# Exploring side-chain replacements in a minibinder against a DUF4314 domain-containing protein

The target was a DUF4314 domain-containing protein.

Target sequence: MTFPSREIVERVRREYPAGTRVRLEKMDDCQAPPIGTEGVVEGVDDTASLMVRWSNGSHLHVIYGEDEVRRI

Starting minibinder: MVDRLRKLLKEGGELEEASPNITLKIKQKEEDGVKYLQIIIAVNGERNAAYARLVDEKTVSVLPGGKNSEEIEIPLSVLAEIVDKIIDEIKSQ

The predicted pose of the binder on its target:
Amino acid sequence: MTFPSREIVERVRREYPAGTRVRLEKMDDCQAPPIGTEGVVEGVDDTASLMVRWSNGSHLHVIYGEDEVRRI
Amino acid sequence: MVDRLRKLLKEGGELEEASPNITLKIKQKEEDGVKYLQIIIAVNGERNAAYARLVDEKTVSVLPGGKNSEEIEIPLSVLAEIVDKIIDEIKSQ
Repeated sequence: MTFPSREIVERVRREYPAGTRVRLEKMDDCQAPPIGTEGVVEGVDDTASLMVRWSNGSHLHVIYGEDEVRRI
Repeated sequence: MVDRLRKLLKEGGELEEASPNITLKIKQKEEDGVKYLQIIIAVNGERNAAYARLVDEKTVSVLPGGKNSEEIEIPLSVLAEIVDKIIDEIKSQ
């Protein structure tokens, strides 16, 4: 059995289509942009991670079940 | 590291190491009764997760991050060696 499941990946792709604007709420990583940074979703990979272009220029992925964003 | 990863998989917990340019976090997760490791690596602003589960005492199935990702089976000792090398690099920063 694969985790994240295909059902999870497809659900996240439906919830965060490319172009979705998000605000970072949680990412415990010293390389993370500041909490509150805005970005635009470019896609969702096969592990349900969000590929985001953040306004500070970074492209850190949002990891399923670990990081938090809010759609705006 | 083999024993540490096996313990994480079976008993839970997490492992974290960080430097300004490299971070590593490994957490045990459980979904539908299946225990796996979530392995998060961030290097120079690139952050991805891989997922590993035991298939037997010496072998893990790993789902690497990224597009078109497929599970591959590797020895647990190989995963442990990769983790050790990442930690060594973090500590050399």

All structures and binding outcomes here were computed predictions, and none was measured in the laboratory.

## Round 1: L63I and G66E

The binder received L63I and G66E, and predicted affinity fell sharply. Its strand residue L63 had rested against target T2 and T47, while G66, in a loop, had made backbone hydrogen bonds with target D45 and D46. The variant could not be placed reliably on the target. A glutamate beside those aspartates probably brought repulsion and crowding, though L63I may have contributed. The starting design was kept.

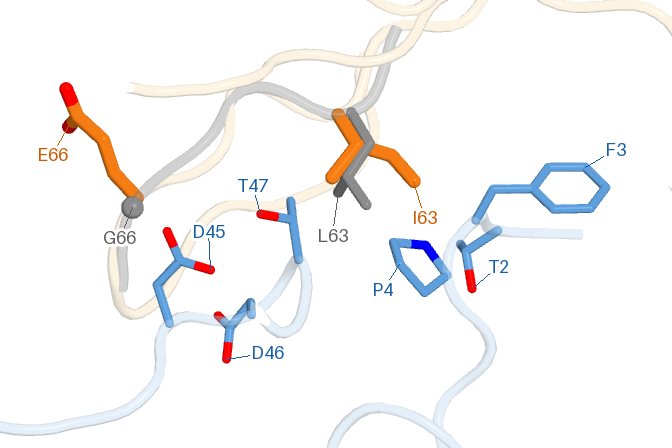
L63I and G66E are shown with old side chains in gray, new ones in orange, and target residues including T2, D45, D46 and T47 in blue. Only one of the repeated predictions is pictured each time, with dashes for its possible hydrogen bonds; the description keeps to bonds found in a majority of the models.

## Round 2: P20E and R47P

With P20E and R47P, the binder greatly underperformed the starting design in silico. Its loop residue P20 had only grazed the target, but R47 had formed salt bridges with target D29 and D67, hydrogen-bonded with H61 and lain against M27 and L60. No dependable complex emerged. Proline lacks both arginine's charge and a backbone NH, so it plausibly disrupted these contacts and the strand carrying them.

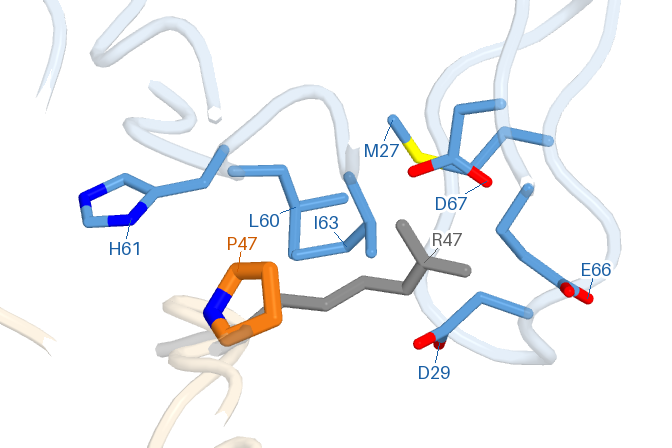
R47P is shown with target M27, D29, L60, H61 and D67.

## Round 3: A49S and E71Y

Predicted affinity fell with A49S and E71Y. On a binder strand, S49 still touched target I63 and added a hydrogen bond to T47. In a binder loop, Y71 stayed against target T2 but traded its hydrogen bond there for one to the F3 backbone. Further contacts appeared elsewhere, so the interface offered no clear explanation for the decline.

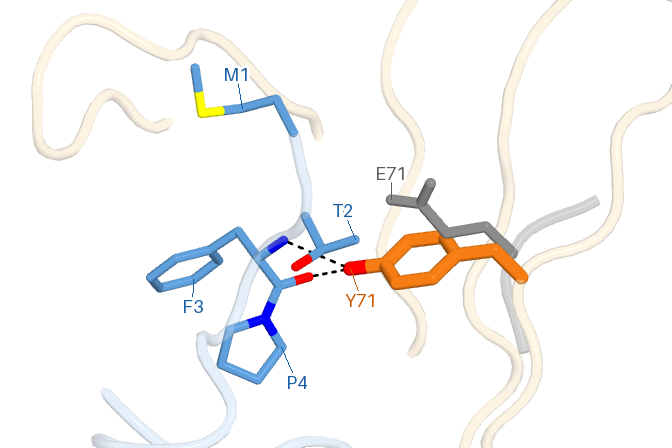
E71Y is shown with target M1, T2, F3 and P4.

## Round 4: T23S and A50I

The pair T23S and A50I underperformed the starting design in silico. Binder S23 preserved the hydrogen bond to target D29 but, lacking threonine's methyl group, no longer packed against it. Binder position 50, also on a strand, made no lasting target contact before or after. Binder E71 lost its hydrogen bond to target T2, and either loss could have mattered.

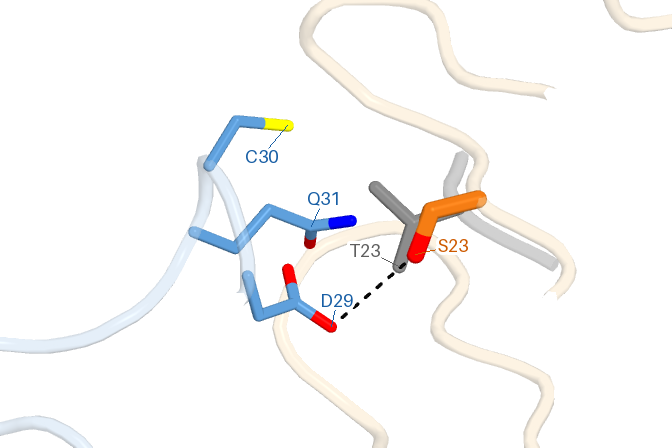
T23S is shown with target D29, C30 and Q31.

## Round 5: V43I and R47F

Introducing V43I and R47F lowered predicted affinity steeply. Binder V43 had only brushed target Q31, making the loss of the well-connected R47 the likelier cause. Phenylalanine offers bulk but cannot form salt bridges with target D29 and D67, and the variant had no convincing bound arrangement.

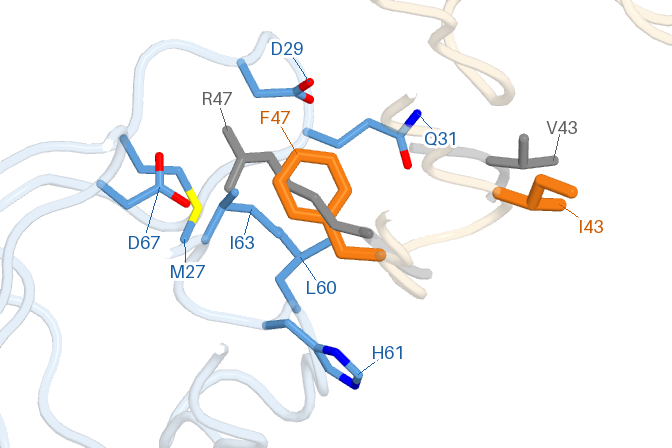
R47F and V43I are shown with target M27, D29, Q31, H61 and D67.

## Round 6: K25S and A42L

A large fall in predicted affinity followed K25S and A42L. Binder K25 had formed a salt bridge with target E66, and binder A42, on the next strand, had bonded through its backbone to target Q31. The new complex was too uncertain to interpret. Serine could not have kept the charge pairing, and leucine may have crowded its surroundings.

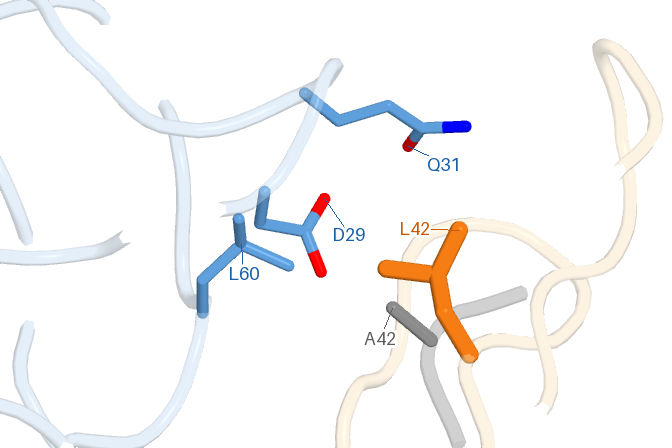
A42L is shown with target D29, Q31 and L60.

## Round 7: Q38R and K67F

With Q38R and K67F, predicted affinity rose. On a binder strand, R38 kept glutamine's hydrogen bond to the target Y64 backbone, reached the G65 backbone too, and lay against E66 in a salt bridge. Binder K29 gave up its own bond to target G65.

In the binder loop, K67 had hardly engaged the target, whereas F67 settled against target V44, D45 and M51, and binder S69 now packed against target D46. Both charge pairing and nonpolar burial plausibly helped. This became the best design so far.

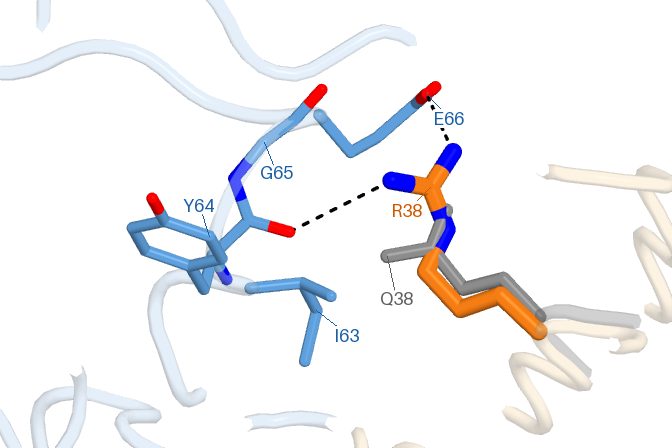
Q38R is shown with target I63, Y64, G65 and E66.

## Round 8: R38K and F67Y

The replacements R38K and F67Y underperformed the best design so far in silico. Binder K38 retained the salt bridge to target E66 and the bond to Y64 but missed the G65 backbone. Binder Y67 kept the ring's packing and added a hydrogen bond to the target V44 backbone, while binder S69 lost its packing against target D46. Lysine's more limited hydrogen bonding or the cost of burying a hydroxyl may have been responsible.

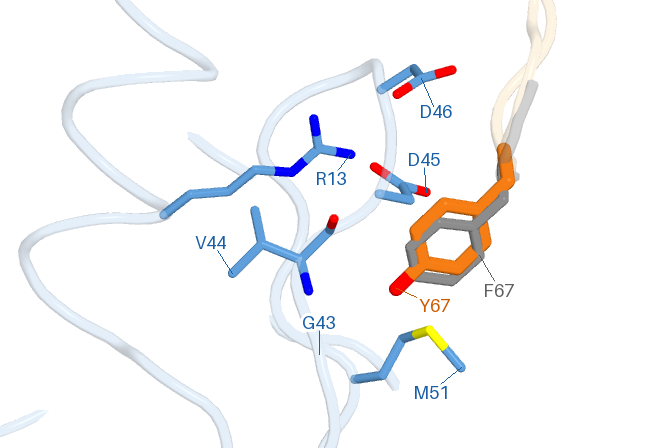
F67Y is shown with target V44, D45, D46 and M51.

## Round 9: T23S and A49L

Predicted affinity dropped heavily with T23S and A49L. Binder T23 had contacted target D29, and binder A49 had sat against target I63, but the variant found no reliable placement. Because T23S had left the complex intact in round 4, suspicion fell on leucine being too large for the space at position 49.

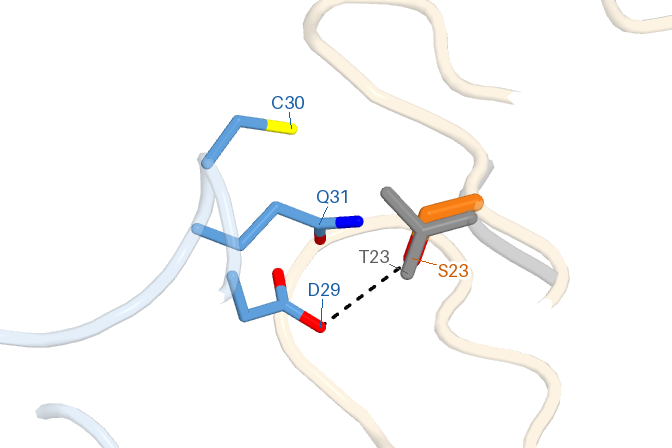
T23S is shown with target D29, C30 and Q31.

## Round 10: A50I and R53Y

The variant carrying A50I and R53Y outperformed the best design so far in silico. On a binder strand, Y53 preserved arginine's hydrogen bond to the target M1 backbone and added packing against F3. Binder V34 also met that ring, although binder E71 lost its hydrogen bond to target T2.

Fuller enclosure of target F3 was a plausible explanation. Binder I50 made no steady target contact, but an effect through the fold could not be excluded. Both replacements were carried forward.

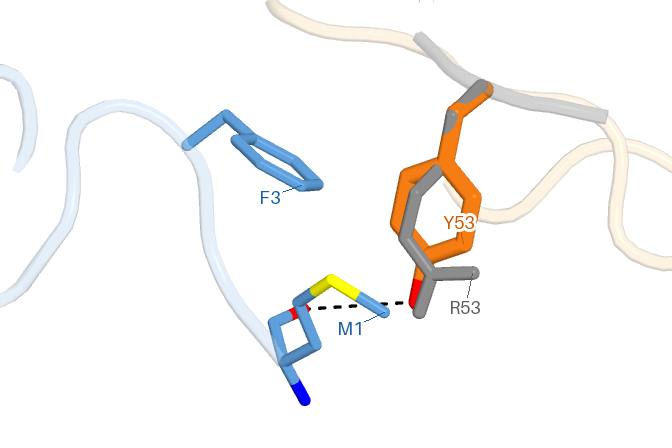
R53Y is shown with target M1 and F3.

## Round 11: A42R and I72R

Introducing A42R and I72R raised predicted affinity. Binder A42 had offered only a backbone hydrogen bond to target Q31. The arginine stretched along target D29, Q31 and L60, forming a salt bridge with D29 and a hydrogen bond with Q31. Nearby, the binder's P20 gained a backbone bond to target Q31 as its N21 and N44 lost theirs, and its T23 stopped packing against target D29.

A long, positive side chain appeared to suit this partly acidic patch, though binder R72, on a strand with no lasting target contact, was not tested separately. Both replacements were kept.

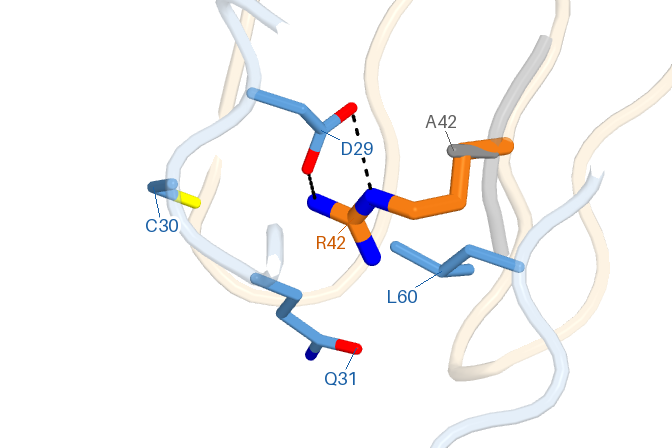
A42R is shown with target D29, C30, Q31 and L60.

## Round 12: K27A and R42K

With K27A and R42K, predicted affinity fell far below that of the best design so far. Alanine at binder position 27 removed a salt bridge to target E66. Binder K42 still bonded with target D29 and Q31 but no longer packed against Q31 or L60, and binder P20 and T23 lost their hydrogen bonds to the target. Charge alone may not have sufficed at position 42, although the missing salt bridge could also have explained the result.

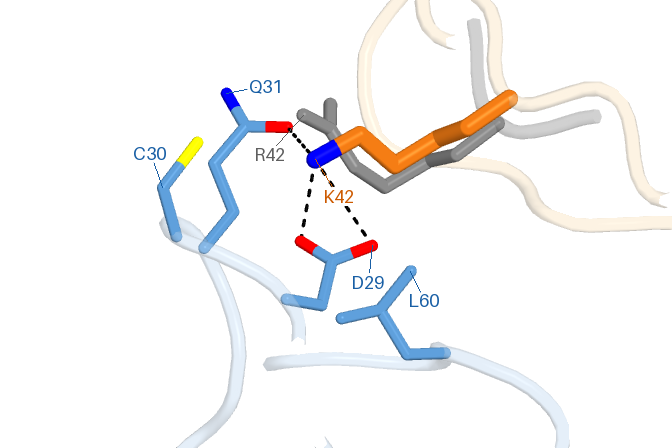
R42K is shown with target D29, C30, Q31 and L60.

## Round 13: R38D and S69R

The combination of R38D and S69R underperformed badly in silico. Binder R38 had paired with target E66, and binder S69 had fitted closely against target D46. No trustworthy complex was obtained. Aspartate probably turned attraction to target E66 into repulsion, while arginine may have been too bulky for the loop.

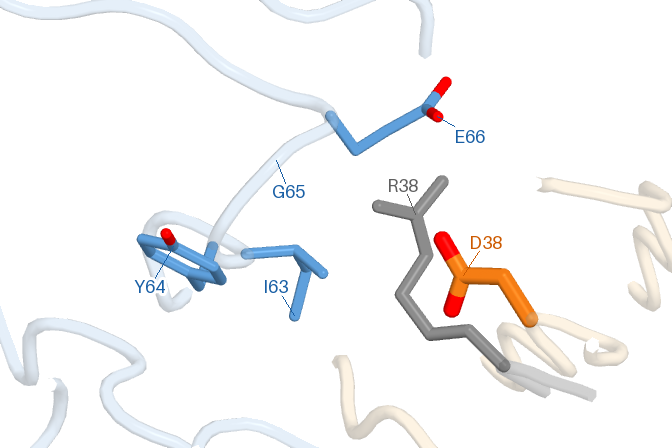
R38D is shown with target I63, Y64, G65 and E66.

## Round 14: R42L and Y51M

Predicted affinity fell steeply after R42L and Y51M. Binder L42 still lay against target Q31 and L60 but lost the salt bridge to D29 and the hydrogen bond to Q31. Binder M51 touched target F3, P4 and T47, as tyrosine had. Contacts gained elsewhere did not compensate, suggesting that arginine's polar bonds, tyrosine's rigid ring or both mattered.

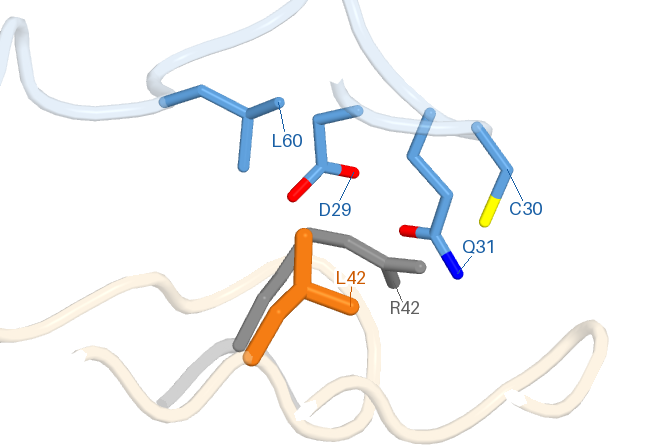
R42L is shown with target D29, C30, Q31 and L60.

## Round 15: E31D and G66A

The binder with E31D and G66A underperformed by a wide margin in silico. Its shorter D31 still reached target F3 from the strand but lost the hydrogen bonds to the side chain and backbone of target S5. Binder A66 kept the backbone pairing with target D46 but lost the bond to D45. Reach at position 31 and glycine's backbone freedom at 66 may both have been important.

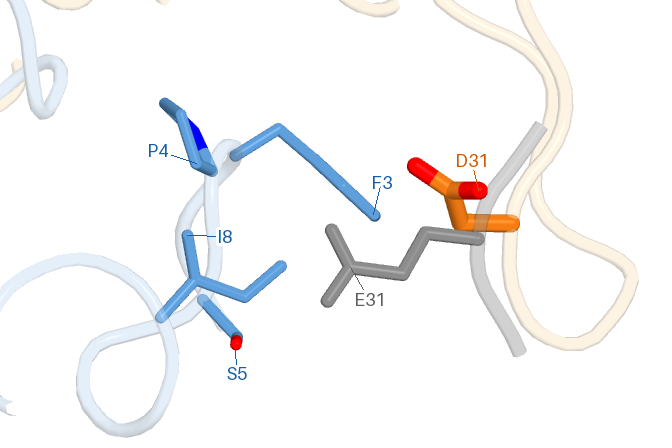
E31D is shown with target F3, P4, S5 and I8.

## Round 16: F67Y and S69G

Together, F67Y and S69G lowered predicted affinity. Binder Y67 again added a hydrogen bond to the target V44 backbone, while binder G69 held its backbone bond to target D46 but lost serine's packing. As in round 8, the extra bond came without a net gain, though neither round isolated the tyrosine.

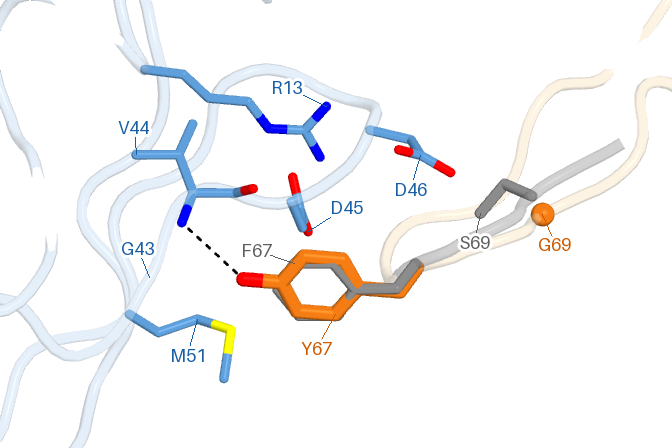
F67Y and S69G are shown with target V44, D45, D46 and M51.

## Round 17: N44S and G66Y

After N44S and G66Y, predicted affinity was far lower. Binder loop position 44 only skimmed the target with either side chain. Binder Y66, however, lost glycine's backbone hydrogen bonds to target D45 and D46 and scarcely met D45. The ring probably kept this part of the loop from approaching closely, despite a new bond from binder S69 to target D46.

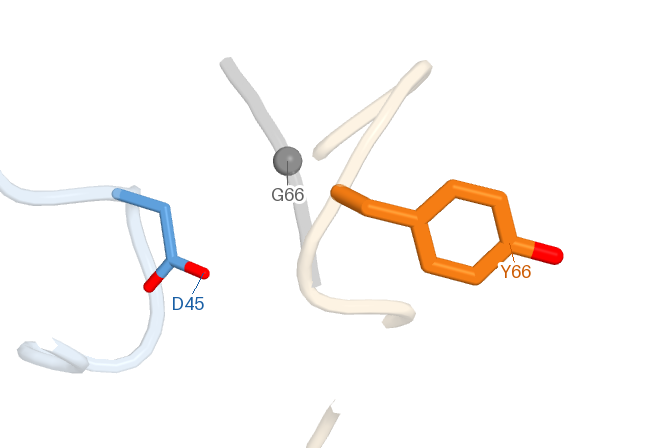
G66Y is shown with target D45.

## Round 18: Y36W and R47Y

The pair Y36W and R47Y strongly underperformed in silico. Binder Y36 had rested on target F3, and binder R47 had bridged target D29 and D67, but the variant's placement was unreliable. Like proline and phenylalanine before it, tyrosine removed the positive charge at position 47, a plausible shared cause. Tryptophan's bulk may have added to the loss.

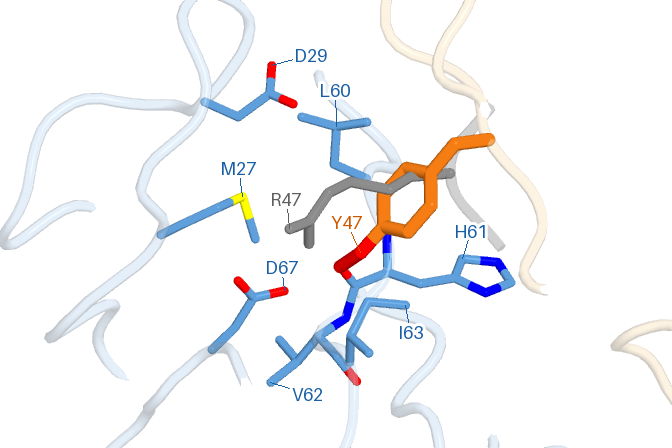
R47Y is shown with target M27, D29, L60, H61 and D67.

## Round 19: G45V and S69H

Predicted affinity fell sharply with G45V and S69H. Binder position 45 remained at the fringe of the interface, near target L60. Binder H69 kept the backbone bond to target D46 but lost the packing, and binder R42 lost its hydrogen bond to target Q31. These modest changes did not fully explain so large a fall, though bigger side chains may have strained either loop.

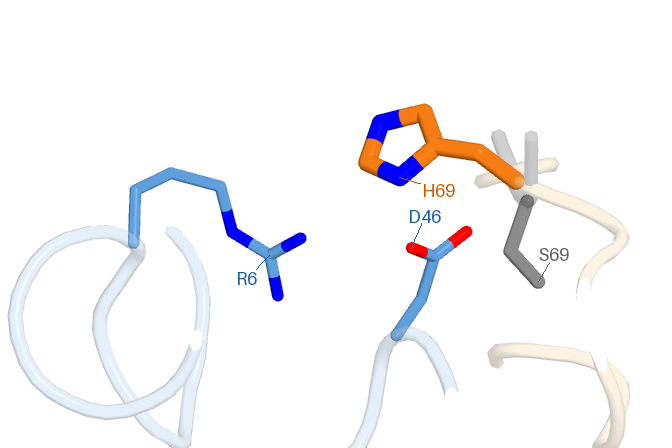
S69H is shown with target R6 and D46.

## The final design

The best design overall came from round 11 and carried Q38R, A42R, A50I, R53Y, K67F and I72R. It far outperformed the starting design in silico, and its interface was predicted with confidence.

Final sequence: MVDRLRKLLKEGGELEEASPNITLKIKQKEEDGVKYLRIIIRVNGERNAIYAYLVDEKTVSVLPGGFNSEEREIPLSVLAEIVDKIIDEIKSQ

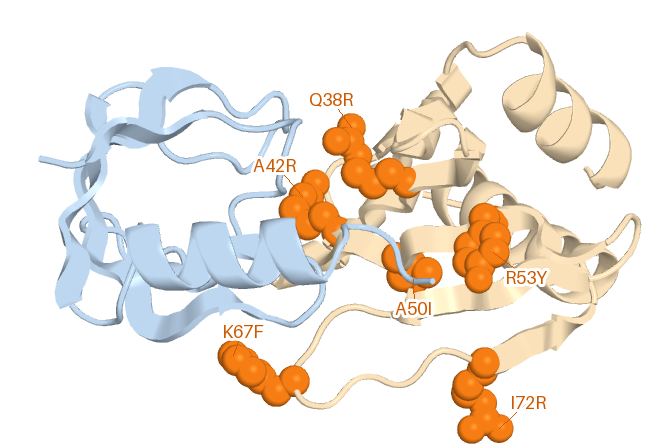
The whole final complex is shown with the target in pale blue, the binder in pale orange, and side chains that differ from the start as orange spheres.

## What the predictions favored

Against the target's acidic residues, the predictions favored long, positive side chains on the binder's strands. Binder R47 paired with target D29 and D67, binder R42 with target D29, and binder K25, K27 and R38 with target E66. Designs with arginine at 38 and 42 fared better than those with lysine.

Nonpolar patches appeared to suit aromatic rings. Binder Y36, Y51 and Y53 gathered around target F3, with binder E31 reaching the nearby target S5, while binder F67 covered target V44 and M51. Where the chains came close, small residues were favored: binder A49 against target I63, and binder G66 and S69 along the target's D45 and D46.

Because replacements came in pairs, these preferences remained inferences. Taken together, the predictions argued against removing the binder's interface arginines, placing acidic groups opposite the target's own, shortening binder E31, adding a hydroxyl to binder F67, or enlarging binder positions 49, 66 and 69.